# Shaping a minibinder against SoxZ

The target was SoxZ from Pseudomonadota, part of a carrier complex used in thiosulfate oxidation. Its binding site consisted mainly of β-strands, offering backbone for hydrogen bonding beside a hydrophobic patch and several glutamates.

Target sequence: MARPTRILVPKTAKKGEVIEIKTIINHHMETGFRRDDVGRVIPRDIITRFRCTFGGEVVFAMELFTGIAANPFIAFTTVATESGELAFEWEDQNGEVTRATATISVA

Starting binder, 68 residues: MRRTLTITLVVPPPDEPPRYRVGDREFATLAAAERYARRLFRGEGLRPPPPQRVNQNGRELYNRQYYR

Backbone model:
């Protein structure tokens, strides 16, 4: 089942401009420490890796662990170099990947 | 020849400091990770890009990616 995402990338930038990219993925980030109504441990279910690439080159990479709040927000800066497509991947602990893309025009 | 290295920002729960991974090695500081990355390229003329400012759930962090 796909996880909803939101990505905010400036539509345009000047070459050499530092831009900020903002992302959110809808995910509970279940810690593995909570118990249900009958005292059973609720299984851990977290995003463990996030990556942004452009033309196959890594722009930003992050690892996440249990204890990170639900619907993790990740924002990062990068330098705008050329027009093209940014690719985003969120991977959970089972290796399931949610993918999204955004485009940027660089003058 | 590999011309790029990824420094992965390792973000534990808020009560723990971030760490930095280059390949199979992990470092306690960005500076240490950068020194290791630069050593792997040994005189290849790497130019550091500007630092990346990172915000994760209000936590301000820094990273950097290296290219030729």
């Amino acid at each position: 089942m796909a996880r909803p995402t939101r990505i905010l990338v400036p539509k345009t930038a000047k070459k050499g401009e530092v831009i900020e990219i903002k992302t959110i993925i809808n995910h509970h980030m279940e810690t593995g420490f909570r118990r249900d109504d009958v005292g059973r441990v609720i299984p851990r279910d977290i995003i463990t890796r996030f990556r942004c690439t452009f033309g196959g080159e890594v722009v930003f990479a992050m690892e996440l662990f249990t204890g990170i709040a639900a619907n993790p927000f990740i924002a990062f800066t990068t330098v705008a170099t050329e027009s093209g497509e940014l690719a985003f991947e969120w991977e959970d602990q089972n290796g399931e990947v949610t993918r999204a893309t955004a485009t940027i025009s660089v003058a | 020849m590999r011309r790029t290295l990824t420094i992965t920002l390792v973000v534990p729960p808020p009560d723990e400091p971030p760490r930095y991974r280059v390949g199979d090695r992990e470092f306690a500081t960005l500076a240490a990770a950068e020194r290791y990355a630069r050593r792997l390229f040994r005189g290849e003329g790497l130019r550091p890009p500007p630092p990346q400012r990172v915000n994760q759930n209000g936590r301000e962090l820094y990273n950097r990616q290296y290219y030729r």

All structures and binding outcomes here came from building and assessing computer models, not from measurement.

The starting binder paired with the target along two stretches. Binder L9 and V11 made backbone hydrogen bonds to the target strand carrying A61 and E63, while binder R53, N55 and N57 did so with target T77, A75 and F73. Side chains from both stretches met target F60 and M62. Each step made one or two substitutions in the working design, meaning the best binder up to that point.

## The paired strands and their flanks

Step 1 combined Q52Y and N63L. Binder Q52 had hydrogen-bonded to the backbone of target V59 and T77 and rested against F60, while binder N63 only grazed target F60 and A61. Judged against the working design, the pair conferred greatly diminished predicted binding. No reliable bound arrangement emerged. Tyrosine probably could not reproduce the glutamine amide's bridge between target strands, although N63L may have contributed.

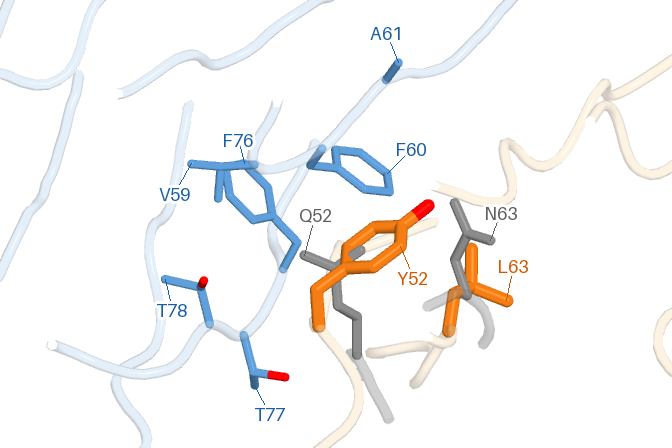
Q52Y and N63L near target V59, F60, A61 and T77, with old side chains gray, new ones orange and target residues blue. Only one of the repeated predictions is pictured each time, with dashes for its possible hydrogen bonds; the description keeps to bonds found in a majority of the models.

Step 2 made T8V, at a threonine that lay against target A61, M62 and E63. For this binder, the modelled association was strongly disfavored relative to the working design. Valine kept the contacts with target M62 and E63 but lost A61. The two side chains are similar in shape, which suggests that the hydroxyl mattered, though the contacts hardly explain so large an effect.

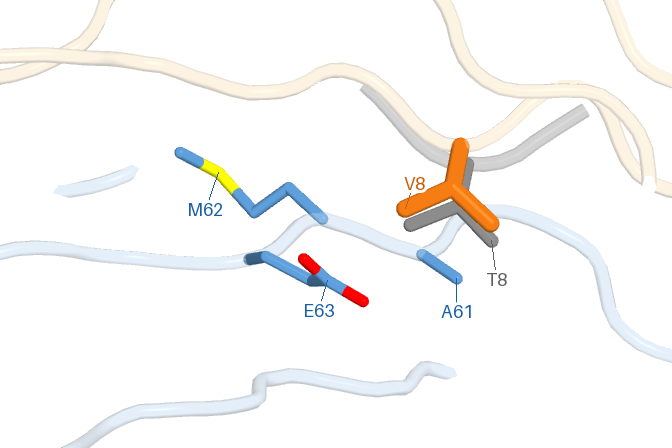
T8V beside target A61, M62 and E63.

Step 3 paired Q56E with N57G. Binder Q56 had touched target M62 and I68, and binder N57 had hydrogen-bonded to the backbone of target F73. Computationally, the variant bound very unfavorably compared with the working design. Its position on the target was uncertain. A charge beside hydrophobic residues could have been costly, as could a flexible glycine in place of asparagine.

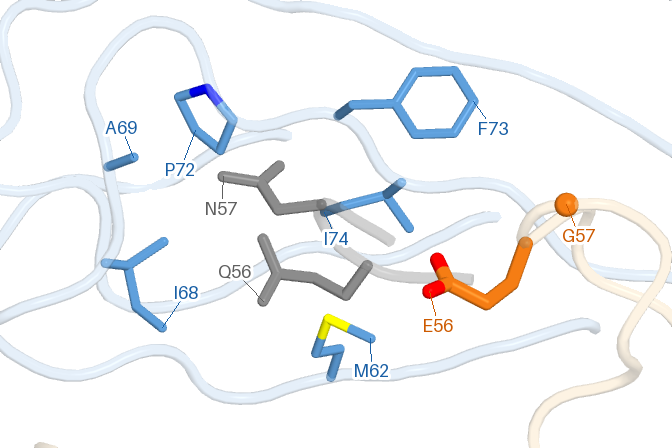
Q56E and N57G with target M62, I68 and F73.

Step 4 introduced T6E, where the threonine had leaned on target V58. This binder was predicted to underperform the working design by a wide margin. It could not be placed with confidence, perhaps because a carboxylate was a poor partner for the target's nonpolar V58 and acidic E57.

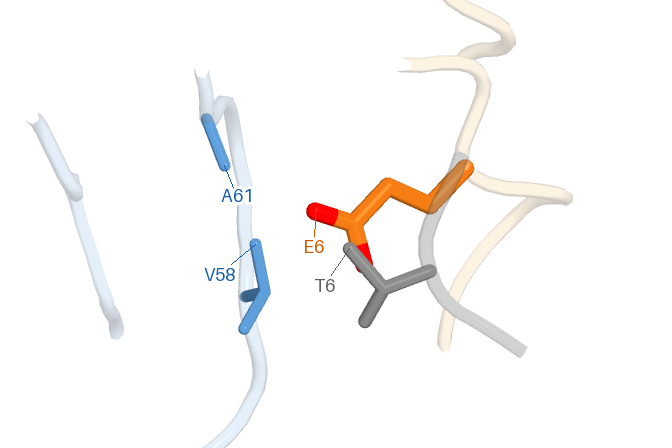
T6E near target V58 and A61.

Step 5 brought together P13Q and P51N. Binder P13 had brushed target F65 and T66, and binder P51 had just reached target T77. Predicted affinity went down sharply, and no dependable pose was found. Such faint contacts do not account for the drop, but either proline may have helped hold its loop in shape.

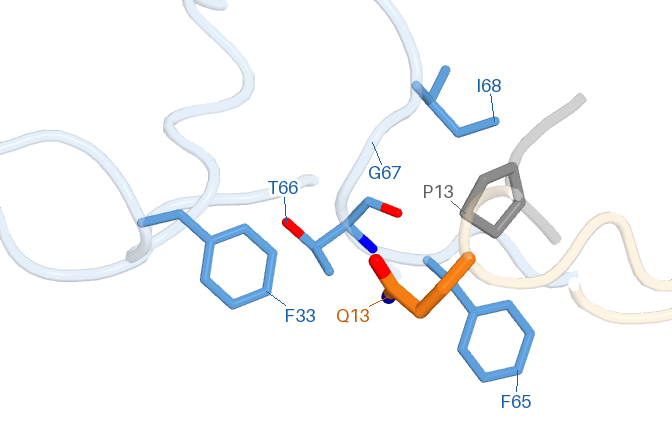
P13Q near target F65, T66 and G67.

## Around target F60

Step 6 made V54M, at a valine that sat against target F60. Judged against the working design, methionine conferred much weaker computed binding. The complex had no well-defined geometry, possibly because the longer side chain did not fit the space that valine occupied.

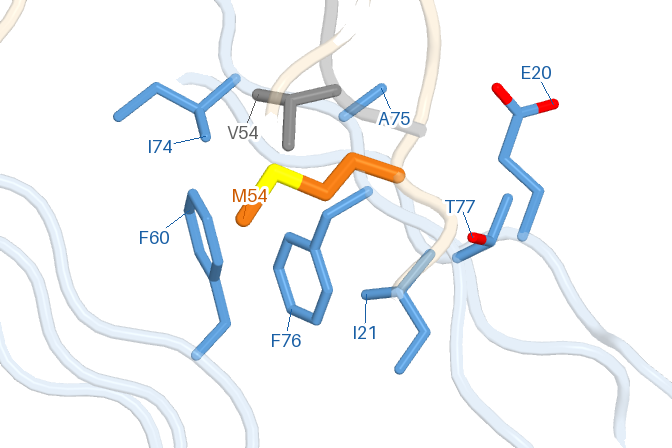
V54M among target F60, I74 and F76.

Step 7 combined V54L and Q56G, changing the residue on target F60 and the one touching target M62 and I68. Association was predicted to be heavily disfavored relative to the working design. No new contacts could be trusted. Leucine may have crowded the site, while glycine would remove packing and tends to destabilize strands.

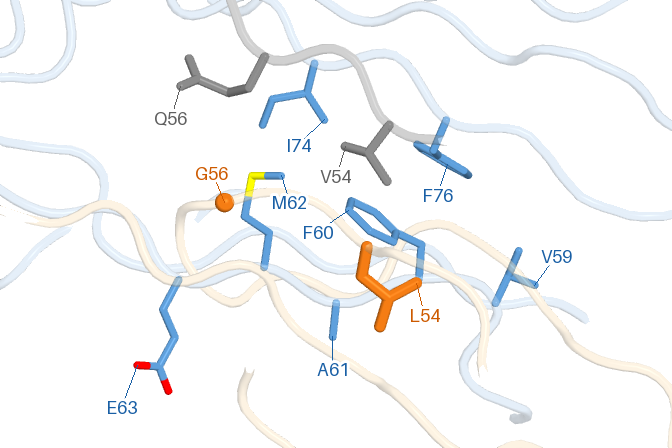
V54L and Q56G near target F60, M62 and I74.

Step 8 introduced L9R and Q65V. Binder L9 had contacted target F60 while pairing with the backbone of A61 and E63, and binder Q65 had skimmed target V58 through A61. Computationally, this binder bound far less favorably than the working design. It found no convincing pose, and a charged arginine on the hydrophobic patch seems the likelier cause, though it was not tested alone.

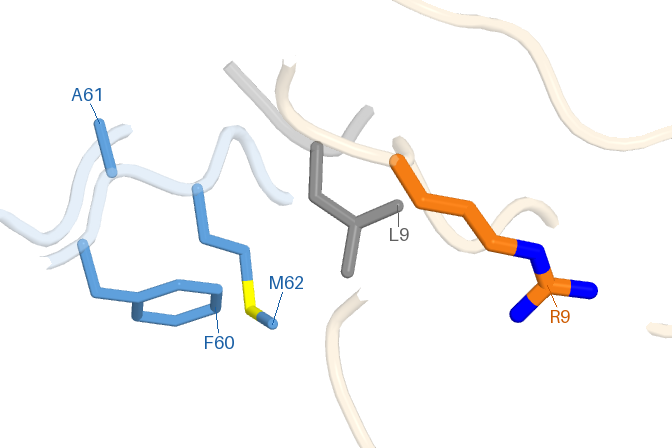
L9R beside target F60, A61 and M62.

Step 9 tried V54F, replacing the valine against target F60 with an aromatic residue. The binder was predicted to fall far short of the working design. Its placement was unreliable. Together with V54M, this suggested that being hydrophobic was not enough here, and that valine's compact, β-branched shape mattered.

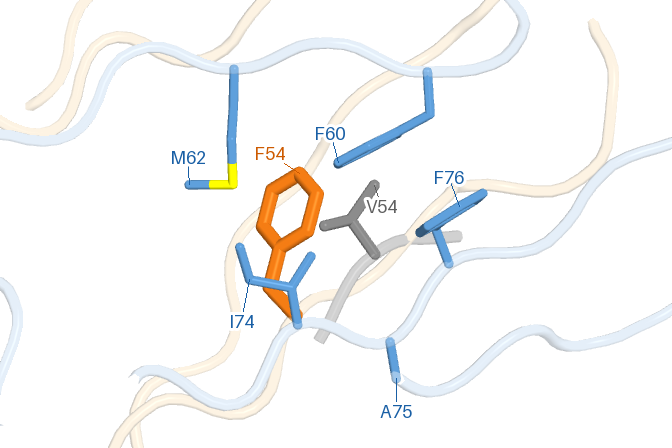
V54F among target F60, M62, I74 and F76.

Step 10 joined T8V to V54P, altering residues that had touched target A61 through E63 and target F60, respectively. Predicted affinity fell steeply, leaving the bound geometry unresolved. T8V had already been costly alone, so proline's share was unknown, although its ring and missing amide hydrogen generally suit strands poorly.

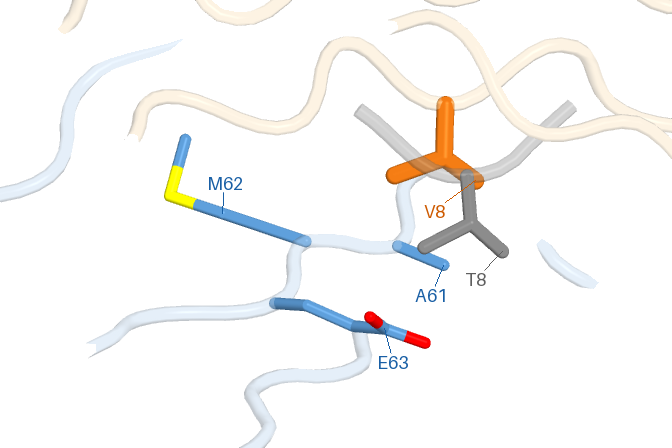
T8V with target A61, M62 and E63.

## From target E57 to the I68 loop

Step 11 combined T4Y and V10N. Binder T4 had hydrogen-bonded to target E57, and binder V10 had rested on target E63 and F65. Judged against the working design, the pair conferred severely reduced binding in the prediction. No clear interface formed. Tyrosine may have disrupted the hydrogen bond, or asparagine may have packed and held the strand less well than valine.

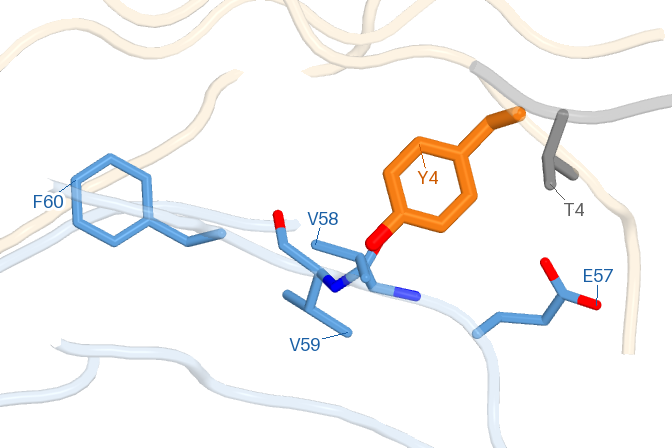
T4Y near target E57, V58 and V59.

Step 12 paired T6E with T8I, at threonines that had met target V58 and target A61 through E63, respectively. The computed association was strongly disfavored relative to the working design. The pose was again uncertain. T6E alone had done similar damage, so little could be concluded about isoleucine.

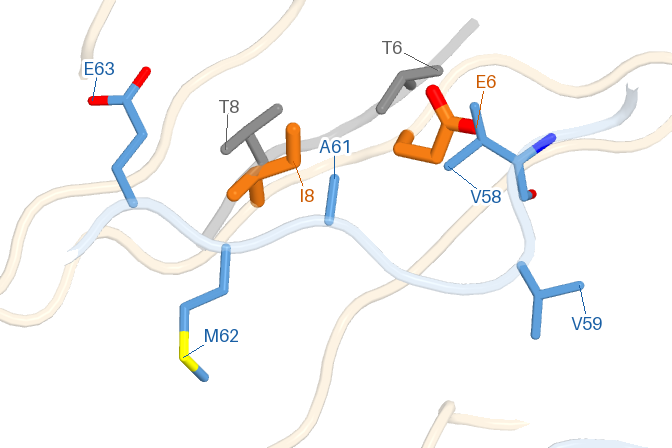
T6E and T8I along target V58, A61, M62 and E63.

Step 13 introduced V11M and Q56V. Binder V11 had touched target M62 and paired with the backbone of E63, while binder Q56 lay against target M62 and I68. Computationally, this binder bound favorably compared with the working design, and both substitutions were carried forward.

Binder M11 kept the valine's contacts, reached target I68 and added backbone pairing with target F65. Binder V56 held on to target M62 but not I68. Nearby, binder P13 took over from V10 against target F65, and binder P14 settled on target G67. The long methionine may have drawn this loop closer while valine supplied a nonpolar, strand-favoring side chain, but neither substitution could be credited separately.

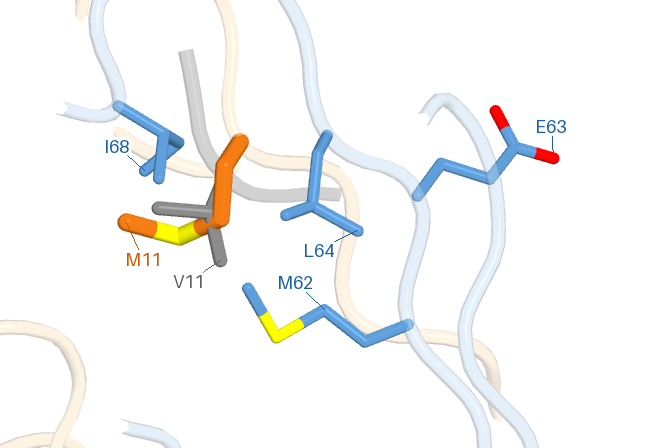
V11M with target M62, E63, L64 and I68.

## Target E20 and the strands bordering the hydrophobic patch

Step 14 combined P13D and N55R. Binder P13 had rested on target F65, and binder N55 had touched target F73 while pairing with the backbone of A75. The variant was predicted to underperform the working design.

Binder R55 preserved the asparagine's contacts, packed against target A75 and formed a salt bridge with target E20, but also approached the target's positive K22. Binder D13 lost target F65 and only brushed T66 and G67. Repulsion and lost packing plausibly outweighed the salt bridge.

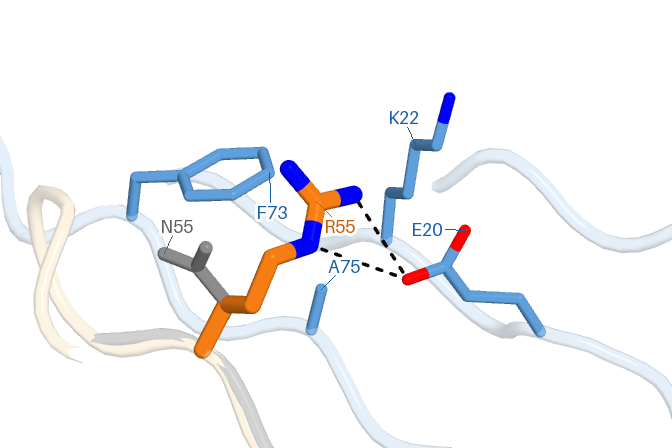
N55R among target E20, K22, F73 and A75.

Step 15 made L9A and R53Y. Binder L9 had sat on target F60 within the strand pairing. Binder R53 had packed and hydrogen-bonded with target T77 and, in this working design, formed a salt bridge to target E20. Predicted affinity dropped greatly, with no trustworthy pose. Alanine would leave the hydrophobic patch less covered and tyrosine could not keep the salt bridge, so either might have been responsible.

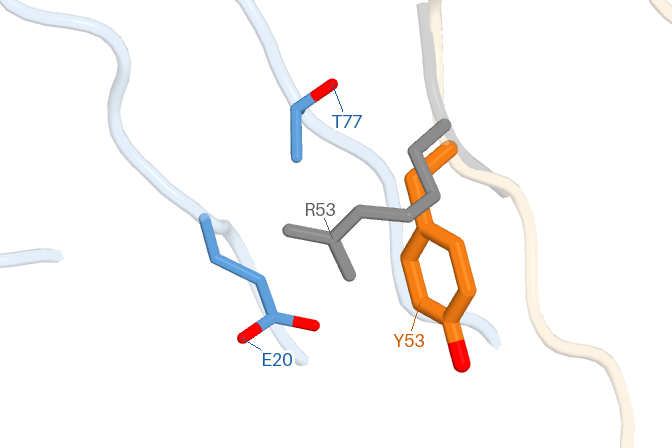
R53Y near target E20 and T77.

Step 16 introduced P49D, at a loop proline with no lasting target contact. Judged against the working design, it conferred improved predicted binding and was kept. Binder D49 lay against target V79, and binder Q65 gained a hydrogen bond to the backbone of target V59. No salt bridge appeared, so the benefit may have come from letting the loop adjust rather than from the charge.

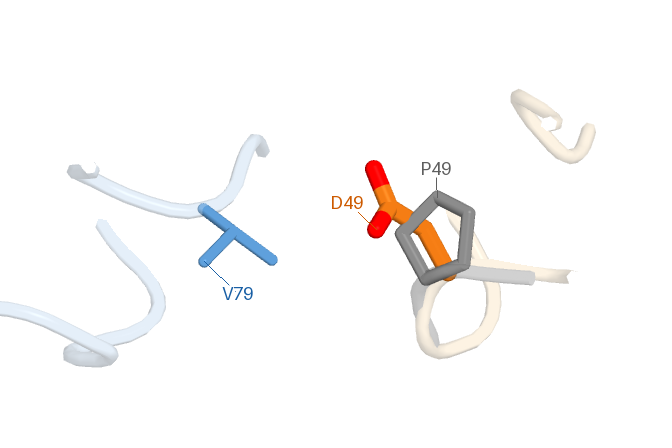
P49D beside target V79.

Step 17 paired L9E with V10L. Binder L9 had covered target F60 and M62 while pairing with A61 and E63, and binder V10 had touched target E63. The modelled association was greatly disfavored relative to the working design. No secure placement emerged. As with arginine and alanine at binder position 9, lost hydrophobic packing was a plausible cause, though each came with a second substitution.

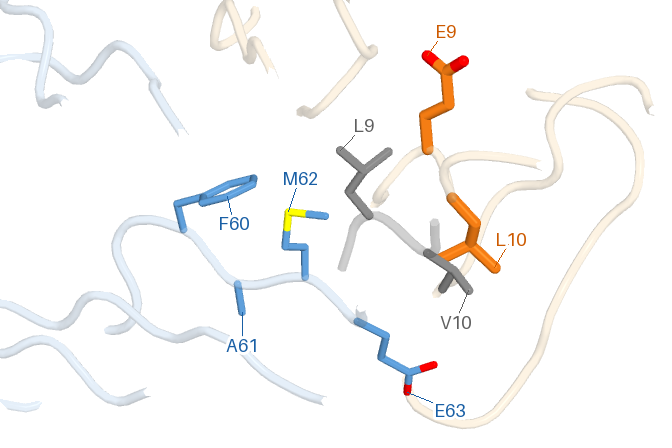
L9E and V10L along target F60, A61, M62 and E63.

## The interface as a whole

The best design carried V11M, P49D and Q56V. It was predicted to bind far better than the starting binder, with a confidently modelled interface.

Final binder: MRRTLTITLVMPPPDEPPRYRVGDREFATLAAAERYARRLFRGEGLRPDPPQRVNVNGRELYNRQYYR

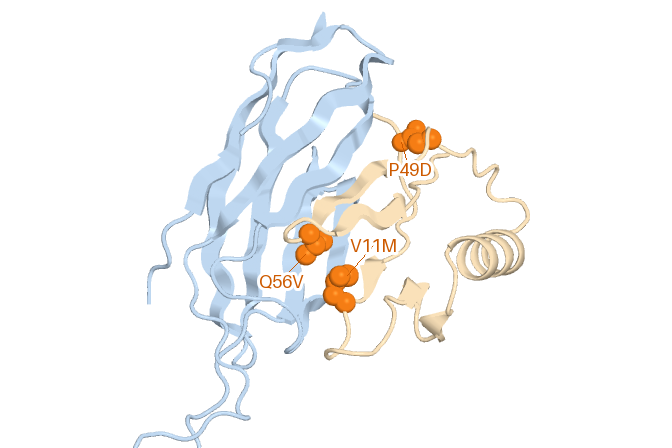
The final complex, with the target pale blue, the binder pale orange and the side chains changed by V11M, P49D and Q56V as orange spheres.

The predictions favored a binder that paired its backbone with the target along A61 to F65 and F73 to T77, and covered target F60, M62 and I68 with well-fitted nonpolar side chains. On the binder, that meant leucine at 9, compact valine at 54, and methionine at 11 together with valine at 56. They also favored small, hydroxyl-bearing threonines at binder positions 6 and 8, and aspartate over proline at 49. Paired substitutions gave less direct support for binder Q52 as an amide bridging target strands, binder R53 as a positive partner for target E20, and binder P13 against target F65.

The clearest things to avoid were larger side chains at binder position 54, glutamate at 6 and valine at 8. More tentatively, the predictions disfavored charges on the hydrophobic patch, glycine or proline along the pairing strands, and a salt bridge that also brought like charges together.